# Minibinder mutations against a Pseudomonas GGDEF domain

The site on this GGDEF domain-containing protein, from an unclassified Pseudomonas, posed a problem of mixed chemistry. Methionines and leucines lay among arginines and acidic residues, so a binder had to cover greasy surface while accommodating the charges beside it. All structures and binding outcomes here were computed, not measured.

Target sequence: MAYKDTLTGLPNRRAFMDRLGTTLTDATSAAPLFFLMLDIDDFKKVNDGFGHDVGDQVLIAVAAILREHSHGHNYARMGGEEFAVAAHVANAAQAQELARTIVAAVNSAQVCGLSLSISIGLADHQPQESLLSLMHRADQALYDAKSDGKNRYAMARQVVMVV

Starting binder: DIDVDALSNEELIEEIREAKRAYKARGDHRKANRFEMMLYVYEKGGRNNPEAMEDIRRTFKLYRERFEREDAEDDQ

A model of the two together, with the target as the first chain:
Amino acid sequence: MAYKDTLTGLPNRRAFMDRLGTTLTDATSAAPLFFLMLDIDDFKKVNDGFGHDVGDQVLIAVAAILREHSHGHNYARMGGEEFAVAAHVANAAQAQELARTIVAAVNSAQVCGLSLSISIGLADHQPQESLLSLMHRADQALYDAKSDGKNRYAMARQVVMVV
Amino acid sequence: DIDVDALSNEELIEEIREAKRAYKARGDHRKANRFEMMLYVYEKGGRNNPEAMEDIRRTFKLYRERFEREDAEDDQ
């Protein structure tokens, strides 16, 4: 299937990107857009320590958690241990609560008896901001979340123009 | 060290494809996927849109700098 991830049944990267691209070109007013880039912490250690069958069960379980909490939003498995959500919510506090809730749900789930965590980079879509700029800001925030100790979200900073 | 600003659009896209292939060959699918996103924008009409091509160029420079730093840290 060209638009679904066969392991998890989630939309795949192409489906996600097509839908996000359409959202960003839509001239109609909508609730503010927030982009979440998500990555399972230490997933290589799961595969190395328990084998790829357990790793696949982890991916399936995390996908189910994402599906439950991202109902009505654009979401996908982007490849490997990475997931994405593009959410229309009223404000940053609601987007942060969505991110916090997903982080907490993964950590408490005890998937395969494992204490897993996920890290999330969160970015608010700015006026006239491109798809690539939005995704890059969230990706940098994800890097910051992992550097700050994992099992958390981080909010992207505004781009500061230096003249 | 390649001067990305001196590349034609065609040369830029080839550099992005080479970067994607290099990271994929190393098994670093996360980094390869970042270049794949730039190629997605190019293929969805960016090739005919100068603003989109400048966005791709800027994004490539940002990721190349970031990944060179990350790769250097991994060698530590």

The binder met the site with its second and third helices. Each mutant was made from, and compared with, the best design so far, called the baseline.

## M37S, M38Y and V41W

The binder carrying M37S, M38Y and V41W was predicted to bind far less well than the baseline. In helix 2, Ser37 traded methionine's packing on target Met17 and Met135 for a hydrogen bond to Arg13, while Tyr38 stayed on target Leu132. Trp41 left Leu132 for target Met17, Gly21 and Leu131, and binder Tyr40 lost part of its hold on target Asp18. The bulky indole may have disturbed the fit, but no mutation was isolated.

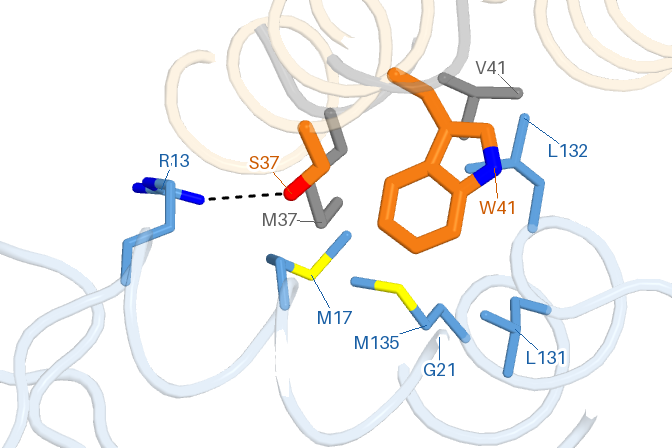
M37S and V41W with target Arg13, Met17, Leu131, Leu132 and Met135; old side chains are gray, new ones orange and target residues blue. In every panel, a dashed line is a polar contact in that particular model; some don't hold up in repeat predictions, and the text doesn't count them.

## Y40P

Y40P sharply diminished predicted binding. Tyr40 had packed on target Met17 and Asp18, hydrogen bonding to both backbones and to the Asp18 side chain. Proline made no lasting contact, and binder Met37 also lost target Met17. Proline lacks a backbone NH, so it may have distorted helix 2 besides removing those interactions.

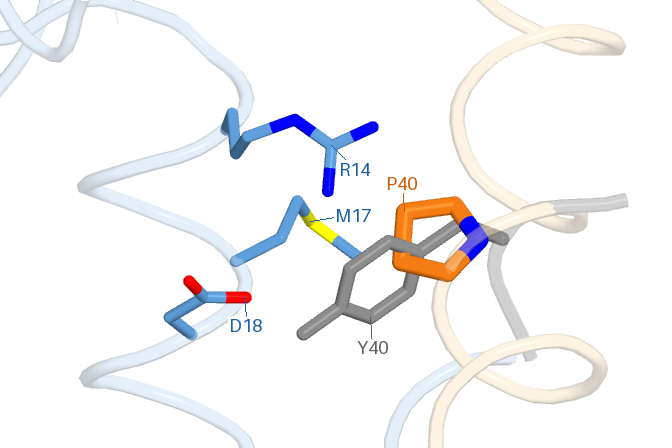
Y40P with target Arg14, Met17 and Asp18.

## R34K

With R34K, the complex was expected to form about as readily. Lysine kept arginine's salt bridges from helix 2 to target Glu82 and Asp139, losing only the packing on target Met37. Either cation apparently suited this acidic spot, and the baseline retained arginine.

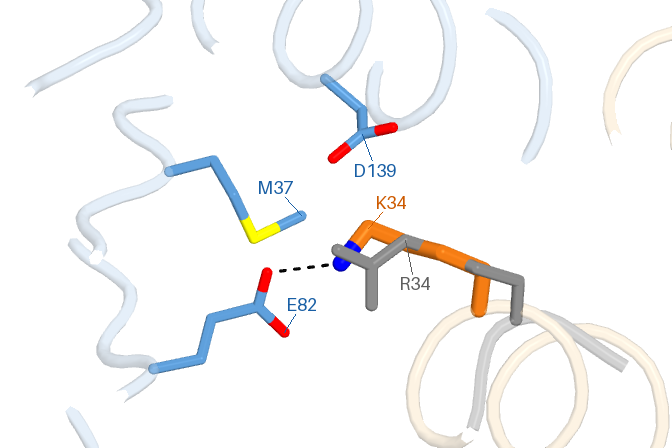
R34K with target Met37, Glu82 and Asp139.

## E70D

The E70D variant roughly kept the baseline's modelled strength. Glu70, in helix 3, had rested on target Tyr143, which the shorter aspartate only grazed. Binder Glu73 also lost its hydrogen bond to that tyrosine, suggesting that these contacts mattered little. The mutation was not kept.

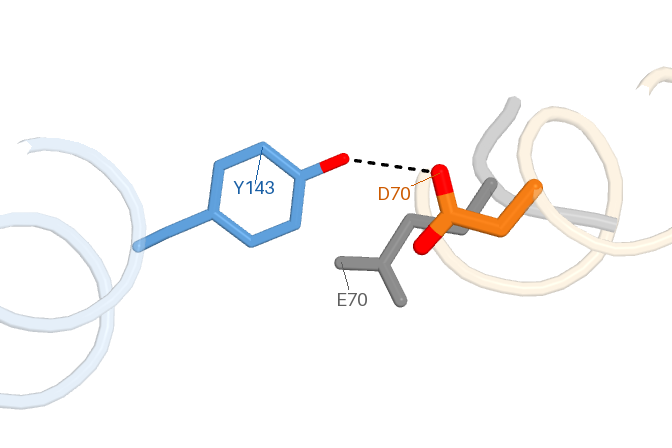
E70D with target Tyr143.

## T59H

The T59H mutant outperformed the baseline in predicted binding. Threonine had touched only target Leu132, whereas histidine reached from helix 3 to Ser133 and His136 as well. Binder Tyr63 and Arg66 gained hydrogen bonds to His136 while giving up some contact with target Asp139. The broad, polar ring probably suited this partly polar surface, and T59H entered the baseline.

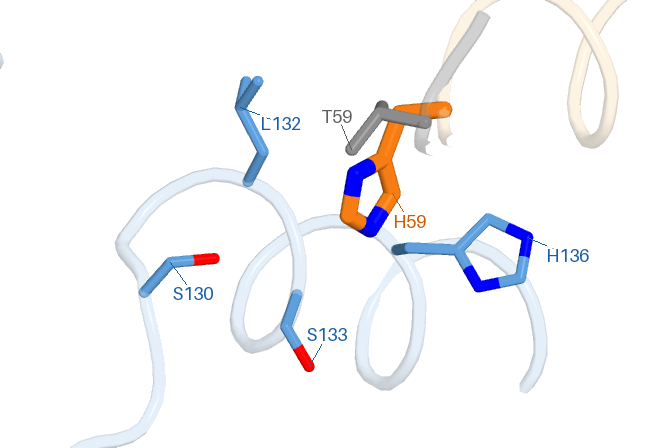
T59H with target Ser130, Leu132, Ser133 and His136.

## R26K, E54A and D75A

Computed binding was essentially unaffected by R26K, E54A and D75A. Position 26 lay in helix 1 and the others in helix 3, none in steady contact with the target before or after. They were not carried forward.

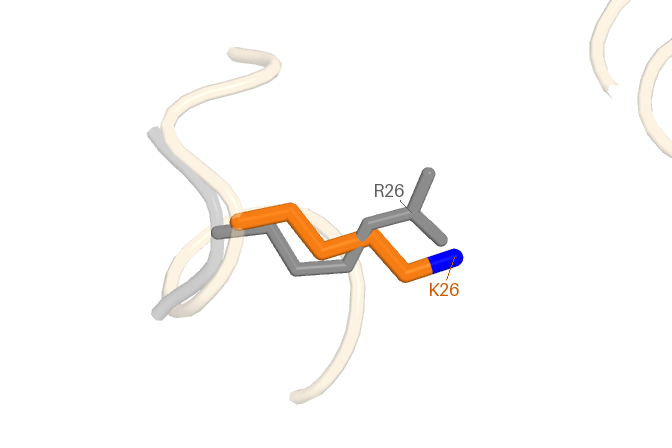
R26K, with no target residue near enough to draw.

## E15A, E70D and E73D

With E15A, E70D and E73D, the complex was predicted to form much less readily. Position 15, in helix 1, stayed off the interface, and both aspartates lost the glutamates' contacts with target Tyr143. Binder Arg34, Met38 and Tyr40 also shed contacts. Since E70D alone had removed much the same Tyr143 interactions harmlessly, local contacts did not explain so large a drop.

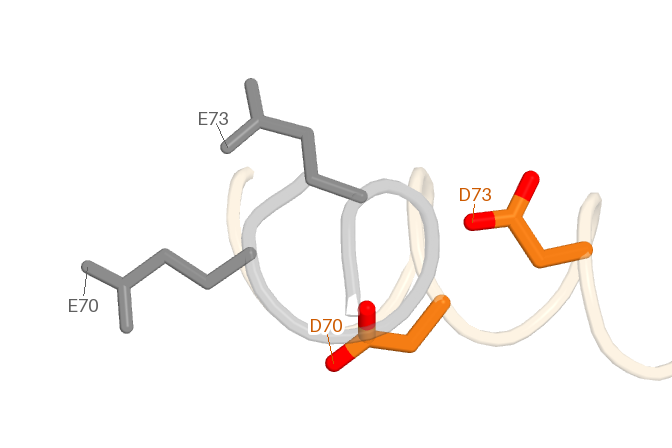
E70D and E73D, with the old binder laid onto the new pose and no target residue near enough to draw.

## R34I, M37Y and L62Y

The variant with R34I, M37Y and L62Y held about the baseline's predicted strength. Ile34 still touched target Asp139 but gave up both salt bridges. Tyr37 added target Arg13 and Met78 to methionine's contacts and hydrogen bonded to Glu82. In helix 3, Tyr62 stayed on target His136 and added a hydrogen bond to Gln140. These gains may have offset the lost charge pairs; the baseline was unchanged.

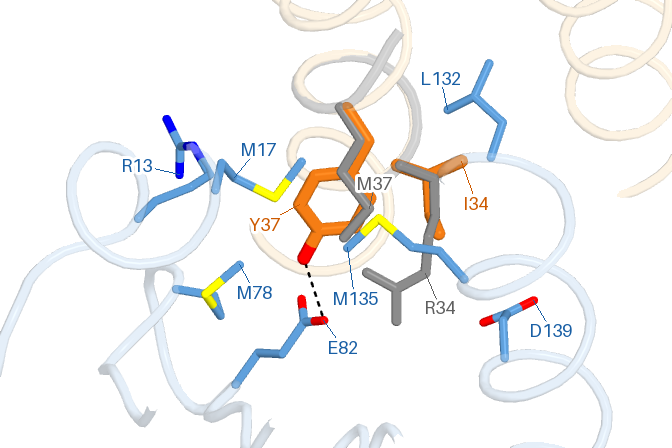
M37Y and R34I with target Arg13, Met17, Met78, Glu82, Met135 and Asp139.

## S8T

The S8T mutant matched the baseline in modelled binding. Neither serine nor threonine at this loop position engaged the target, and serine was retained.

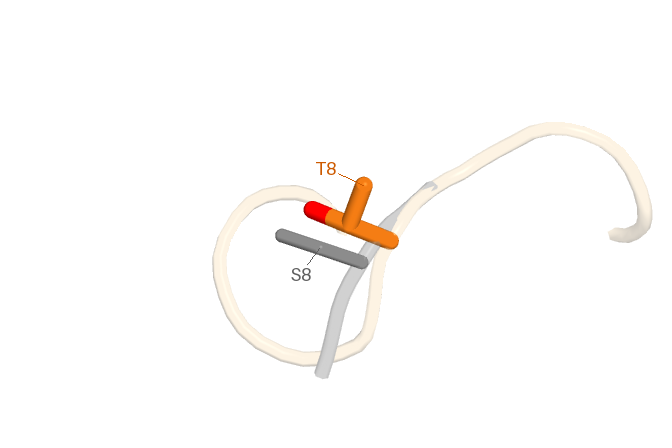
S8T, with no target residue near enough to draw.

## M37A, M38L and E73A

Together, M37A, M38L and E73A enhanced predicted binding. Ala37 kept target Met135 but let go of Met17, Leu38 took over the packing on target Leu132, and Ala73 dropped the hydrogen bond to target Tyr143. Binder His29 gained a hydrogen bond to target Glu81, while binder Asn33 lost one to the Met78 backbone. More compact side chains may have let helix 2 settle better, though no single mutation could be credited. All three joined the baseline.

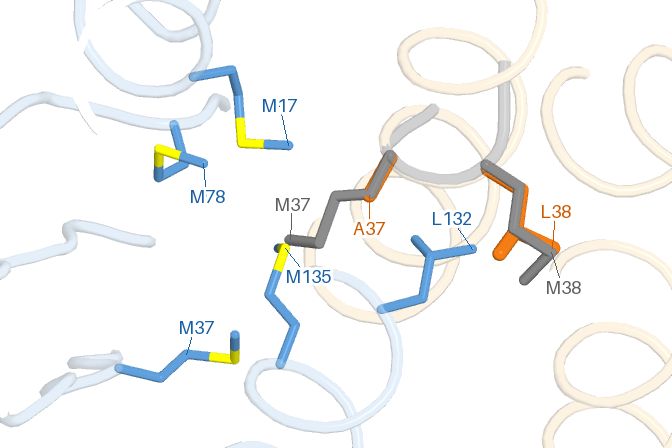
M37A and M38L with target Met17, Met37, Met78, Leu132 and Met135.

## V41I

With V41I, the complex was expected to form far less readily. Isoleucine kept valine's contact with target Leu132 and added Leu131, but the distant bond between binder His29 and target Glu81 disappeared. Even one extra carbon may have shifted helix 2, a reading consistent with the earlier tryptophan mutant.

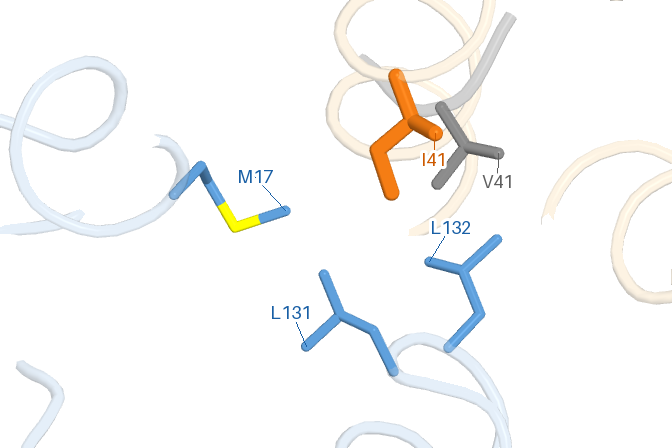
V41I with target Met17, Leu131 and Leu132.

## H59L

The H59L variant lost much of the baseline's computed strength. Leucine still touched target Leu132 and His136 but missed Ser133. Binder Asp55 lost target Ser130 and Leu132, and the His29 bond broke. Histidine's flat shape or polarity apparently supplied something that a branched hydrocarbon could not.

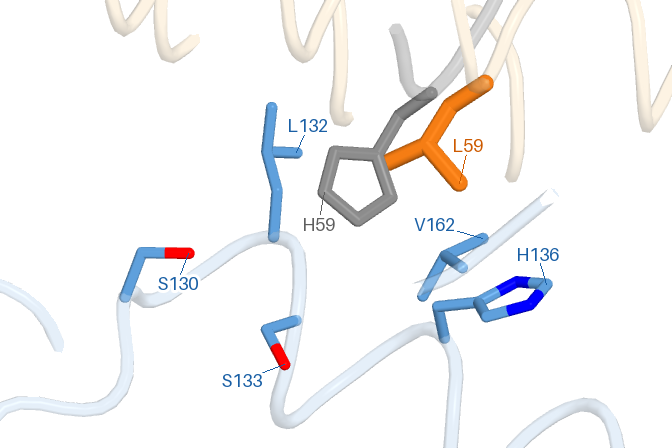
H59L with target Ser130, Leu132, Ser133 and His136.

## R30F, N33L and I56L

The binder carrying R30F, N33L and I56L fell far below the baseline in predicted binding. In helix 2, Phe30 packed on target Glu82 and Leu142 but lacked arginine's salt bridge to Asp139. Leu33 replaced asparagine's hydrogen bonds to target Arg13, Glu82 and the Gly79 backbone with nonpolar contact. Leu56, in helix 3, pressed more firmly on target Leu132. Covering charged groups without pairing them was a likely cost.

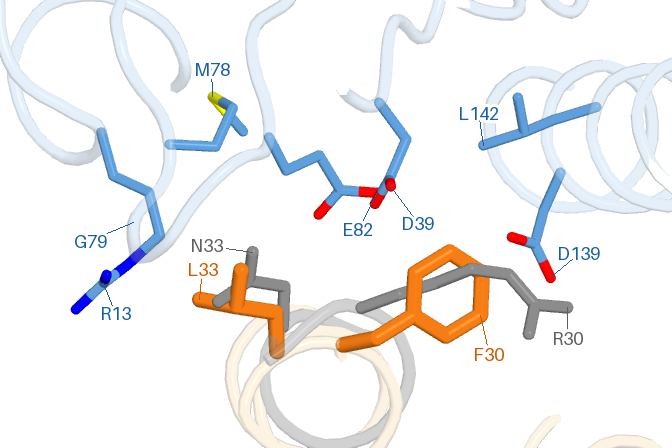
N33L and R30F with target Arg13, Met78, Gly79, Glu82, Asp139 and Leu142.

## A37M, Y40V and D55F

A37M, Y40V and D55F greatly diminished predicted binding. The model could not place this mutant reliably, so its new contacts were unknown. The mutations removed Tyr40's hydrogen bonds to target Met17 and Asp18 and Asp55's to target Ser130, and restored bulk beside target Met135. Losing the tyrosine was a plausible cause, given Y40P, but was not isolated.

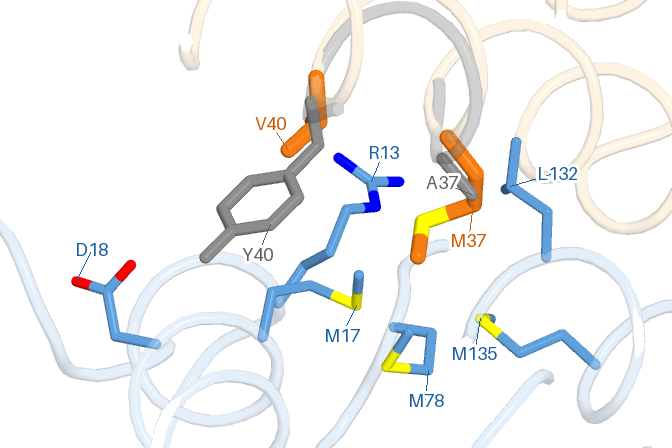
A37M and Y40V with target Arg13, Met17, Asp18 and Met135.

## R30E, N33L and E36D

With R30E, N33L and E36D, the complex was predicted to form less readily. Glu30 lost the salt bridge to target Asp139 and put a negative charge near target Asp39 and Glu81. Leu33 again gave up asparagine's hydrogen bonds. Asp36 formed a salt bridge with target Arg13, where glutamate had only packed, but this apparently did not make up for the repulsion and lost bonds.

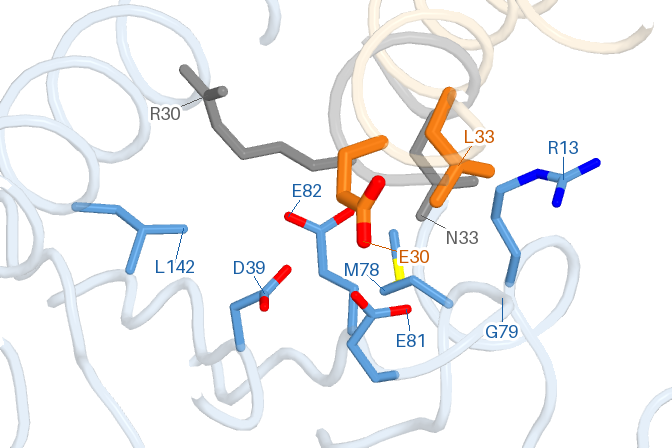
N33L and R30E with target Arg13, Asp39, Gly79, Glu81 and Glu82.

## R34Y, L38I and I56L

The variant with R34Y, L38I and I56L lost a great deal of modelled strength. Tyr34 gave up both salt bridges, though it packed on target Met37, Met135 and Asp139 and hydrogen bonded to the Met135 backbone. Ile38 stayed on target Leu132, which position 56 still only brushed. Because the earlier Ile34 mutant had tolerated losing the charge, the ring's bulk or the β-branching at 38 may also have contributed.

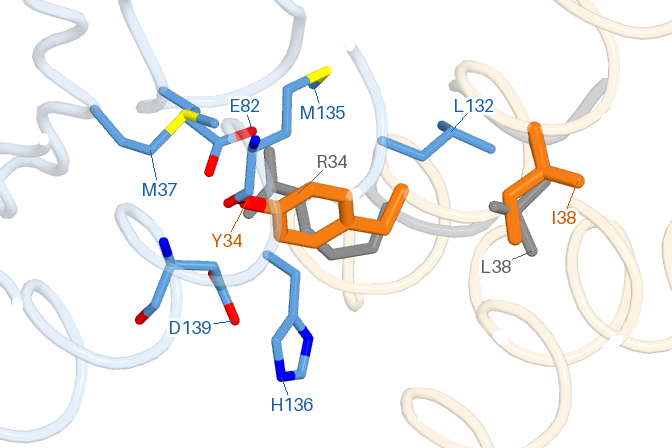
R34Y and L38I with target Met37, Glu82, Leu132, Met135 and Asp139.

## N33T, H59A and R66L

The binder carrying N33T, H59A and R66L underperformed the baseline in predicted binding. Thr33 lost asparagine's hydrogen bonds and scarcely reached target Arg13, while Ala59 kept only target Leu132. In helix 3, Leu66 lay on target Asp139, Gln140 and Tyr143 without arginine's salt bridge to Asp139 or hydrogen bonds to His136 and Gln140. Each removed polar interactions or surface contact, so the cost could have been shared.

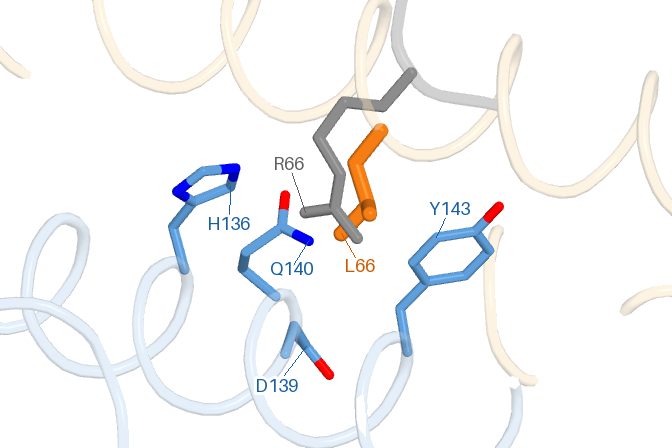
R66L with target His136, Asp139, Gln140 and Tyr143.

## The final design

The best design carried M37A, M38L, T59H and E73A. It was predicted to bind far better than the starting binder, with a confidently modelled interface.

Final binder: DIDVDALSNEELIEEIREAKRAYKARGDHRKANRFEALLYVYEKGGRNNPEAMEDIRRHFKLYRERFEREDAADDQ

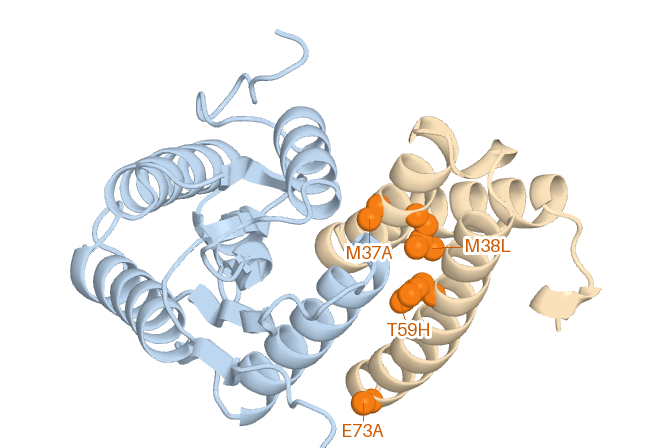
The final complex, with the target pale blue, the binder pale orange and the side chains that differ from the start as orange spheres.

## What this target wants from a binder

The predictions favored compact nonpolar side chains over target Leu132 and Met135: valine at binder position 41, and alanine at 37 together with leucine at 38. Flanking these, they favored Tyr40 against target Met17 and Asp18, and His59 across target Leu132, Ser133 and His136. The clearest single-mutation evidence was at positions 40, 41 and 59.

Around the target's acidic residues, the predictions favored polar partners: binder His29 for Glu81, Asn33 for Glu82 and nearby Arg13, and Arg30 and Arg66 for Asp139. Arginine or lysine served at 34. Support for most of these came from combined mutations, and that for His29 only from its bond fading in weaker mutants.

The predictions disfavored extra bulk at 41, proline at 40 and leucine at 59. Less certainly, they disfavored an acid at 30 and nonpolar replacements for the polar partners. Added contact alone was a poor guide to predicted binding.